Side-chain choices for a minibinder against an Oceanospirillaceae putative endonuclease

A lone tryptophan sits in a loop of this binding site, which is otherwise rich in arginines and tyrosines. The target is a putative endonuclease from Oceanospirillaceae, possibly just one domain of it, and the binder is a helical minibinder of 78 residues. All structures and binding effects described here are computed predictions, not experimental measurements.

Target sequence: MDTGKLTAMQQWYVYILRCADSSFYTGVTTDPKRRLREHNECNRLGARYTRARRPVTMIWCETQADRAAALRREYAIKQMRRAAKQRLVASGGIGLAVSAESE

Starting binder: QSYSSVYARYGKLLAEFVDNDEELKELFKDKSLSEDQKFEVFVDAANEYLVKNGKPMVSALELKPVFLDALEAFEAAQ

Modelled complex:
């Protein structure tokens, strides 16, 4: 009966992917590198939306204090129009480590 | 707030997804995954089902209670 109590130590992230068709996909995760790999490489644990639009890159990632904060932030980002999301991405996210933006 | 309203808007469609998706049942059975990892996958799968049925994607915040209810129902059925 001690499962779930350790999740209070989990770092939560909100992230934005750019898909191959240039669409944006916003999500939450405890492990951005694992989640990006799942989106690109794992049919069972990834998503059909991103699977159909591979490769995807993580263009923005932001740490959050806990899961509730991450969910509130993700909700707010999903309400943004594309231009607002692009401005957010251009300002840079803390904790972004997996996206390879060469240009 | 309106995030509880996903049940009012899409509750029957989401119930169809939860009741009929075999990959979701395998996800819930997978003891190597944390509840948080299952939640991440659930959100994507639920949204795909909604989009396939002509509905817009919804936030993870809105889907959280649906996920918890589905997981609880799965565990009760074991």
């Amino acid at each position: 009966m001690d499962t779930g109590k350790l999740t209070a130590m989990q770092q939560w992230y909100v992230y934005i992917l750019r898909c191959a068709d240039s669409s944006f996909y916003t999500g939450v995760t405890t492990d951005p590198k694992r989640r990006l790999r799942e989106h690109n490489e794992c049919n069972r644990l990834g998503a059909r939306y991103t699977r159909a639009r591979r490769p995807v890159t993580m263009i923005w990632c932001e740490t959050q204090a806990d899961r509730a904060a991450a969910l509130r932030r993700e909700y707010a980002i999903k309400q943004m129009r594309r231009a607002a999301k692009q401005r957010l991405v251009a300002s840079g996210g803390i904790g972004l480590a997996v996206s390879a933006e060469s240009e | 707030q309106s995030y509880s309203s996903v049940y009012a808007r899409y509750g029957k469609l989401l119930a169809e997804f939860v009741d009929n998706d075999e990959e979701l049942k395998e996800l819930f059975k997978d003891k190597s995954l944390s509840e948080d990892q299952k939640f991440e996958v659930f959100v994507d799968a639920a949204n795909e089902y909604l989009v396939k049925n002509g509905k817009p994607m919804v936030s993870a915040l809105e889907l959280k209670p649906v996920f918890l209810d589905a997981l609880e129902a799965f565990e009760a059925a074991q």

Each mutant is made from, and compared with, the best design so far, which I call the incumbent. Mutations are always in the binder.

L61F puts an aromatic ring in helix 4, where the leucine rests against target L71 and Y75. Predicted affinity falls. The phenylalanine keeps only L71, and binder M57, E62 and K64 each lose a packing contact, so the ring probably fits this space less well than leucine.

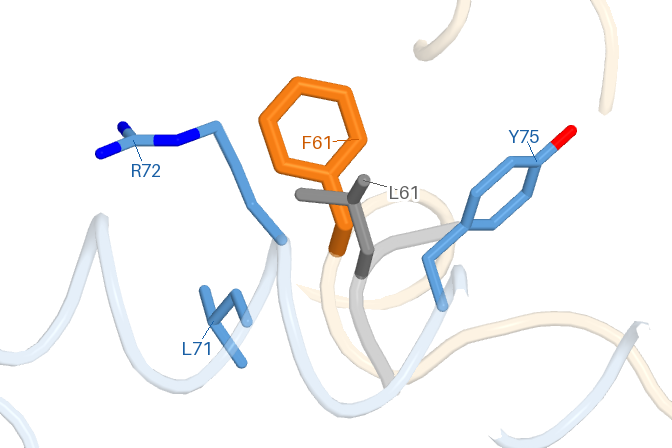
L61F beside target L71, R72 and Y75, with the old side chain in gray, the new one in orange and target residues in blue. Only one of the repeated predictions is pictured each time, with dashes for its possible hydrogen bonds; a bond that most other predictions lack is treated as absent in the text.

E75K reverses a charge farther along helix 4, at a position with no lasting target contact. The ranking hardly moves, and the starting design stays. The lysine finds no partner either, which likely explains the indifference, although binder D44 stops packing against target Y25.

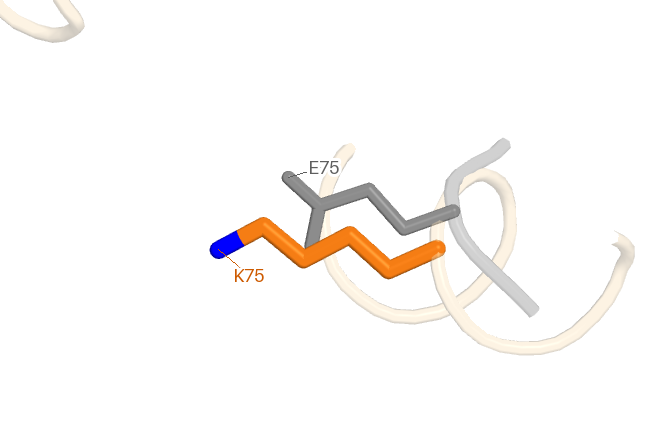
E75K, with no target residue near enough to draw.

L61Y tries tyrosine in place of the leucine that touches target L71 and Y75. This mutant ranks lower. Like phenylalanine, tyrosine holds L71 but gives up Y75, and binder M57 again loses target Y49. The shared pattern suggests that a flat ring cannot bridge the two residues as the branched leucine does.

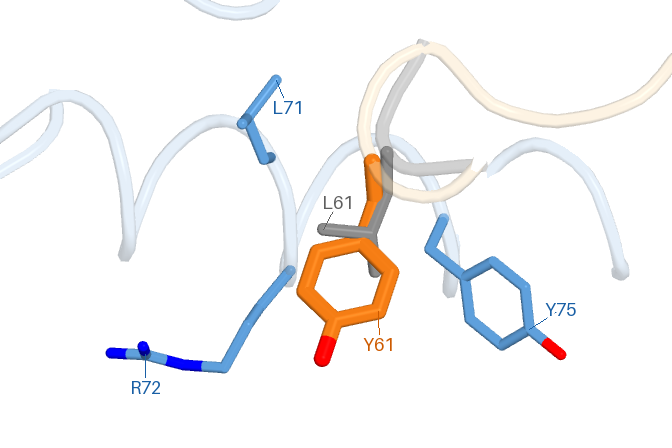
L61Y with target L71, R72 and Y75.

K64E changes a helix 4 lysine that lies against target L71, close to the like charge of target R67. Predicted affinity rises sharply, and this mutant becomes the incumbent. The glutamate keeps L71, packs against R67 and forms a salt bridge with it, while binder F39 also gains contact with R67. Closer packing around the arginine is a plausible cause, and the charge pairing may contribute.

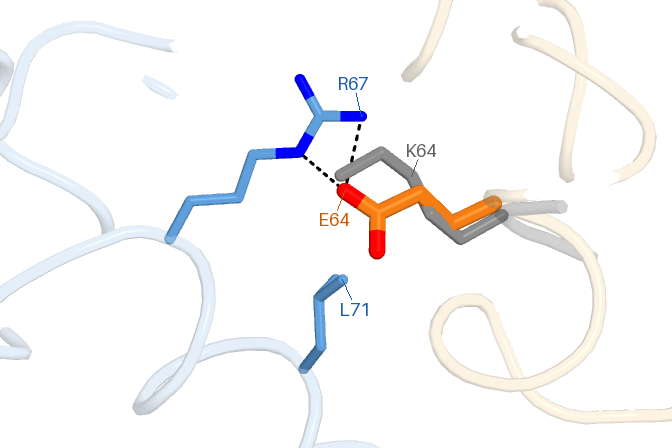
K64E with target R67 and L71.

E40Y replaces a helix 3 glutamate that hydrogen-bonds to target T29 and T30 and forms salt bridges with target R34 and R35, despite sitting near target E38. The mutant ranks far lower. The tyrosine turns to target W12, V28 and R67, and the binder shifts on the site. Those new contacts apparently cannot replace the polar network built around the carboxylate.

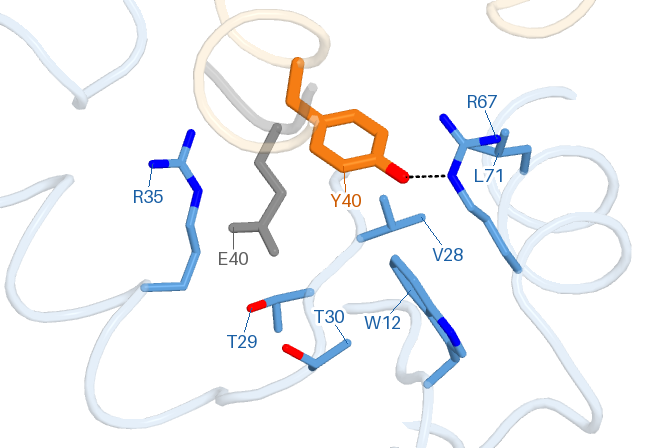
E40Y among target W12, V28, T29, T30, R35, R67 and L71.

E64G removes the side chain that pairs with target R67 and lies against both R67 and L71. Predicted affinity drops steeply. Glycine makes no persistent contact, so the lost packing is a likely cause, perhaps compounded by glycine's tendency to loosen a helix.

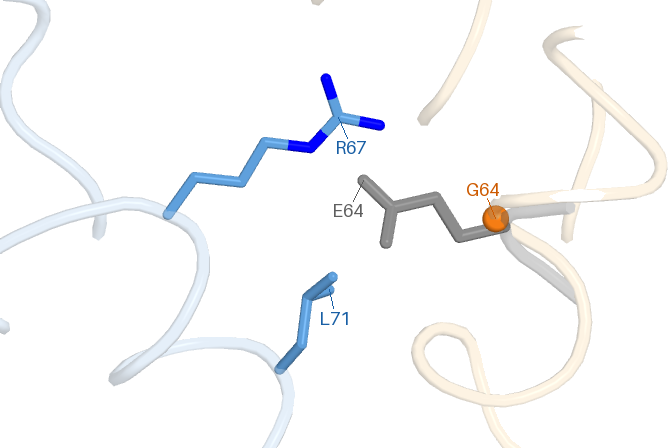
E64G next to target R67 and L71.

E40A trims the glutamate that links target T29, T30, R34 and R35 down to a methyl group. The result is a large fall in predicted affinity. Alanine holds none of these partners, and the binder again changes position. Since alanine adds no bulk and suits a helix, the missing polar contacts look like the problem.

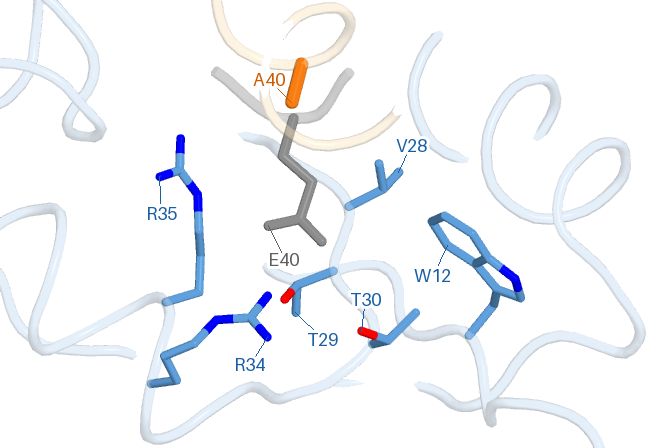
E40A with target W12, V28, T29, T30, R34 and R35.

V58W enlarges a residue in the loop before helix 4, where valine only grazes target K78. It ranks below the incumbent. Tryptophan makes the same marginal contact, so the contacts do not explain the loss.

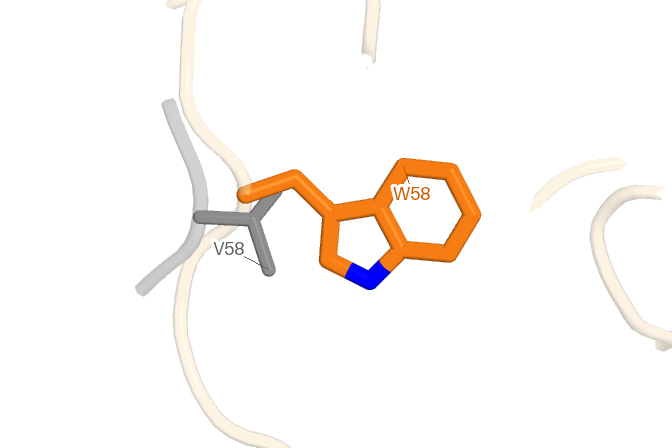
V58W, with no target residue within drawing distance.

E40R reverses the charge of the glutamate held by target T29, T30, R34 and R35. Predicted affinity falls a long way. The arginine reaches target V28 and pairs with target E74, but lands near the positive target K78. The binder shifts, and its D36 loses target W12 and T30. As with tyrosine and alanine, abandoning the glutamate's network seems to unseat the binder.

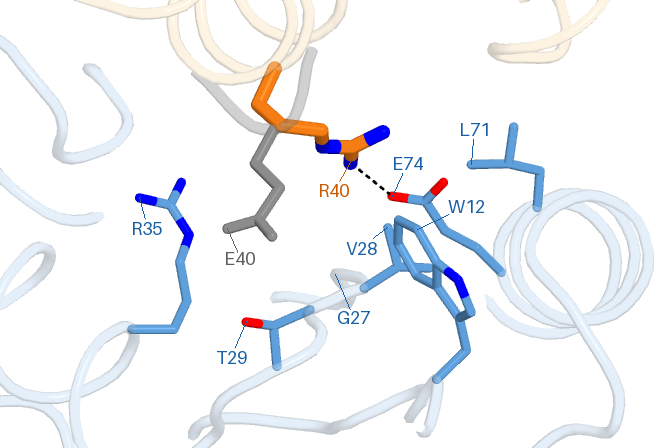
E40R among target W12, G27, V28, T29, R35, L71 and E74.

D44G takes away a helix 3 aspartate that hydrogen-bonds to target Y25, sits against Y25 and A47, and pairs with target R35. The mutant ranks lower. Glycine merely brushes Y25 and A47, and the cost probably reflects the two lost polar interactions, possibly along with a more flexible helix.

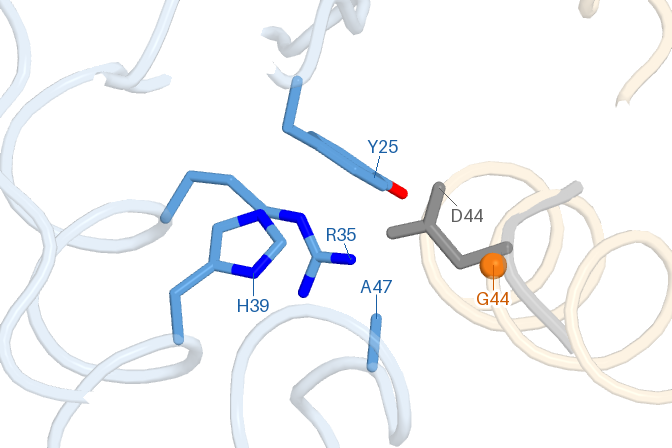
D44G with target Y25, R35, H39 and A47.

D30S alters a binder loop aspartate that makes a salt bridge with target R44. Predicted affinity goes down. Serine is neutral and shorter and has no stable partner, which suggests that even this single charge pair in a loop is useful.

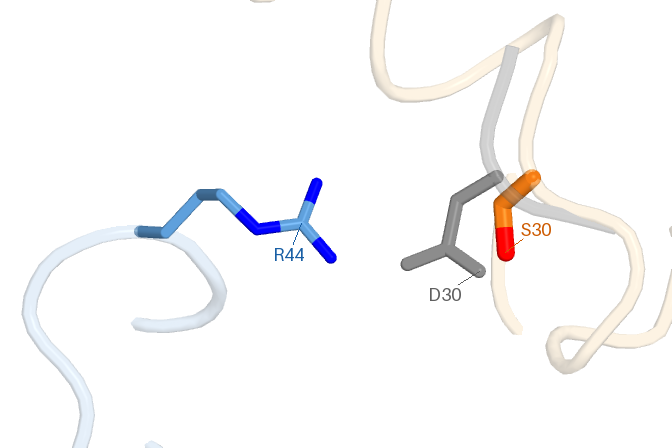
D30S beside target R44.

F67I swaps a helix 4 phenylalanine that only just reaches target R67 (the matching numbers are a coincidence). This mutant ranks far below the incumbent. Isoleucine has no regular target contact, and binder E64 stops packing against the arginine. The ring may support that neighboring contact or the binder's own fold, since its slight direct contact hardly accounts for so large an effect.

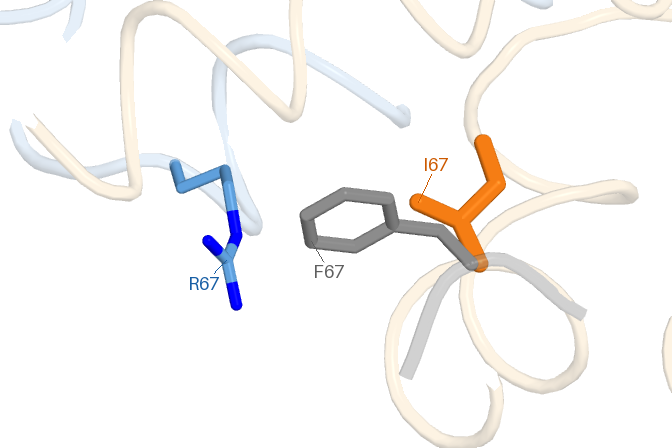
Binder mutation F67I near target R67.

E62F offers an aromatic ring where a helix 4 glutamate leans on target Y75. Predicted affinity falls. Phenylalanine still touches Y75, and binder S59 even gains a hydrogen bond to target E74, so the contact pattern leaves this result unexplained.

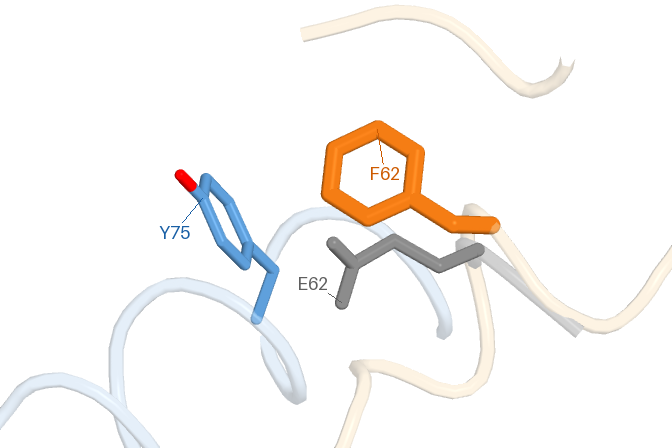
E62F with target Y75.

F67R puts a positive charge in place of the phenylalanine at the fringe of target R67. The mutant ranks lower. Two arginines now sit close together, and the target's loses both its salt bridge with binder D36 and its packing with binder E64. Repulsion may contribute, but neutral isoleucine fares worse still, so loss of the ring and of the E64 packing is the likelier common cause.

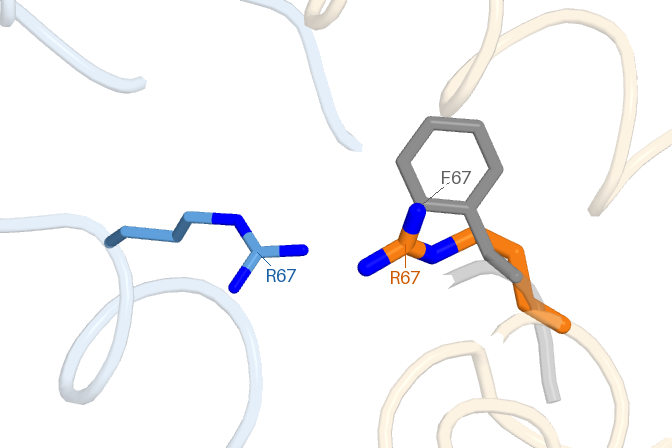
Binder mutation F67R near target R67.

E48D shortens by one methylene a helix 3 glutamate that rests on target R48. Predicted affinity rises, making K64E+E48D the incumbent. The aspartate packs against target A47 and R48 and hydrogen-bonds to the backbone of target R48 and Y49, although binder E40 loses its salt bridge with target R35. With the charge unchanged, the gain probably comes from geometry: the shorter side chain holds its carboxylate where backbone NH groups can reach it.

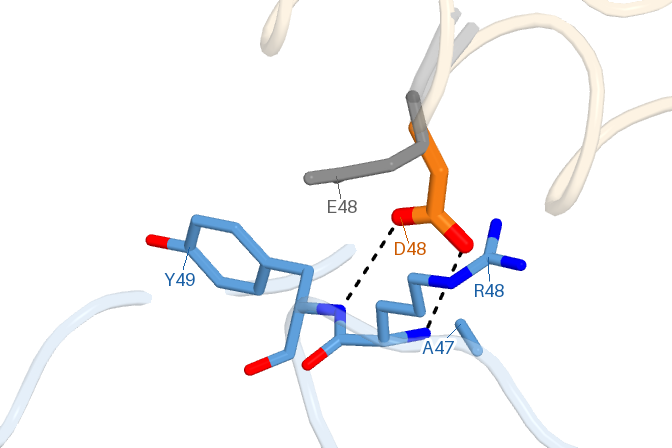
E48D with target A47, R48 and Y49.

V41P places proline within helix 3, where valine touches target L45. The ranking falls sharply. Proline still touches L45, but binder E40 loses a hydrogen bond to target T30 while regaining target R35, and binder D48 loses target A47 and its bond to the Y49 backbone. Proline lacks the amide hydrogen that a helix needs, so it likely distorts the segment carrying these acids.

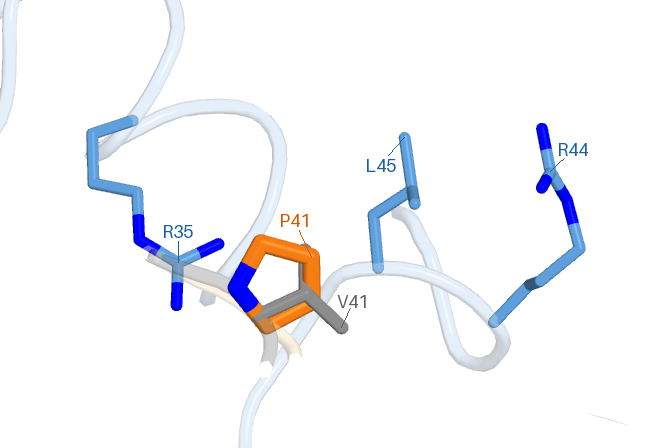
V41P with target R35, R44 and L45.

E64R reverses the charge of the glutamate that pairs with target R67 and contacts target L71. Predicted affinity is essentially unchanged, and the incumbent keeps E64. The new arginine packs against both R67 and L71 despite the like charge. Charge alone therefore cannot explain this position. Glutamate and arginine can each pack against R67, whereas lysine and glycine do not, so packing may matter more. That reading is tentative, because E64's own packing on R67 is not seen once D48 is present.

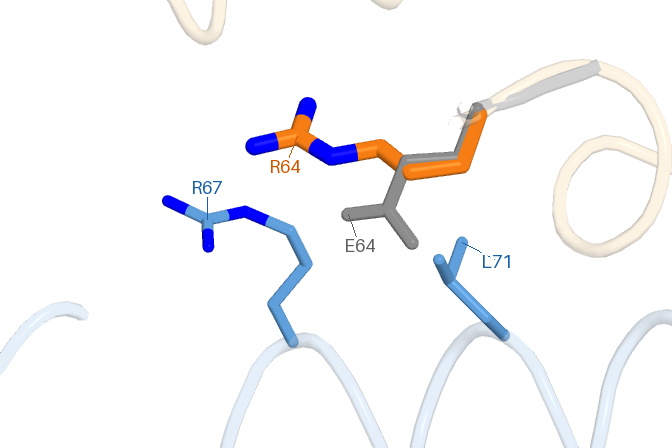
E64R beside target R67 and L71.

F39E introduces an acid in helix 3, where phenylalanine lies across target R67 and L71. This mutant ranks much lower. The glutamate forms a salt bridge with R67 but gives up the packing, and binder D36 and E40 both lose their contacts with target T30. Covering the leucine and the arginine's hydrocarbon stem appears to be worth more here than another charge pair.

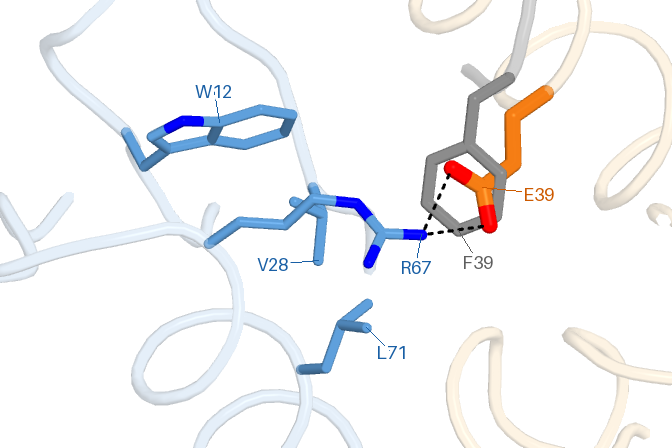
F39E among target W12, V28, R67 and L71.

The best design overall is K64E+E48D. It ranks far higher than the start, and its interface is predicted with confidence.

Final binder: QSYSSVYARYGKLLAEFVDNDEELKELFKDKSLSEDQKFEVFVDAANDYLVKNGKPMVSALELEPVFLDALEAFEAAQ

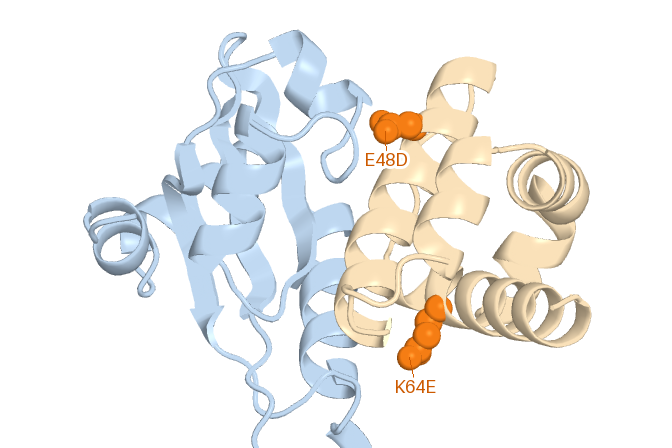
The final complex, with the target in pale blue, the binder in pale orange and the side chains changed by K64E+E48D as orange spheres.

Against this target, the predictions favor precisely placed acids along binder helix 3. That means glutamate at 40 for target T29, T30 and R34, aspartate at 44 for target Y25 and R35, and aspartate in preference to glutamate at 48 for the backbone of target R48 and Y49. A loop aspartate at 30 adds a salt bridge with target R44. Binder D36 contacts target W12, T30 and R67, though no mutant tests it.

Around target R67, L71 and Y75, the predictions favor well-fitted packing: phenylalanine at binder positions 39 and 67, leucine at 61, and a side chain at 64 that can lie against both R67 and L71, with glutamate and arginine doing about equally well. They also favor keeping valine at 41, against target L45. They disfavor the aromatic replacements tried at binder positions 58, 61 and 62, glycine or proline at contact positions in the helices, and trading a packed ring for an acid simply because an arginine is nearby.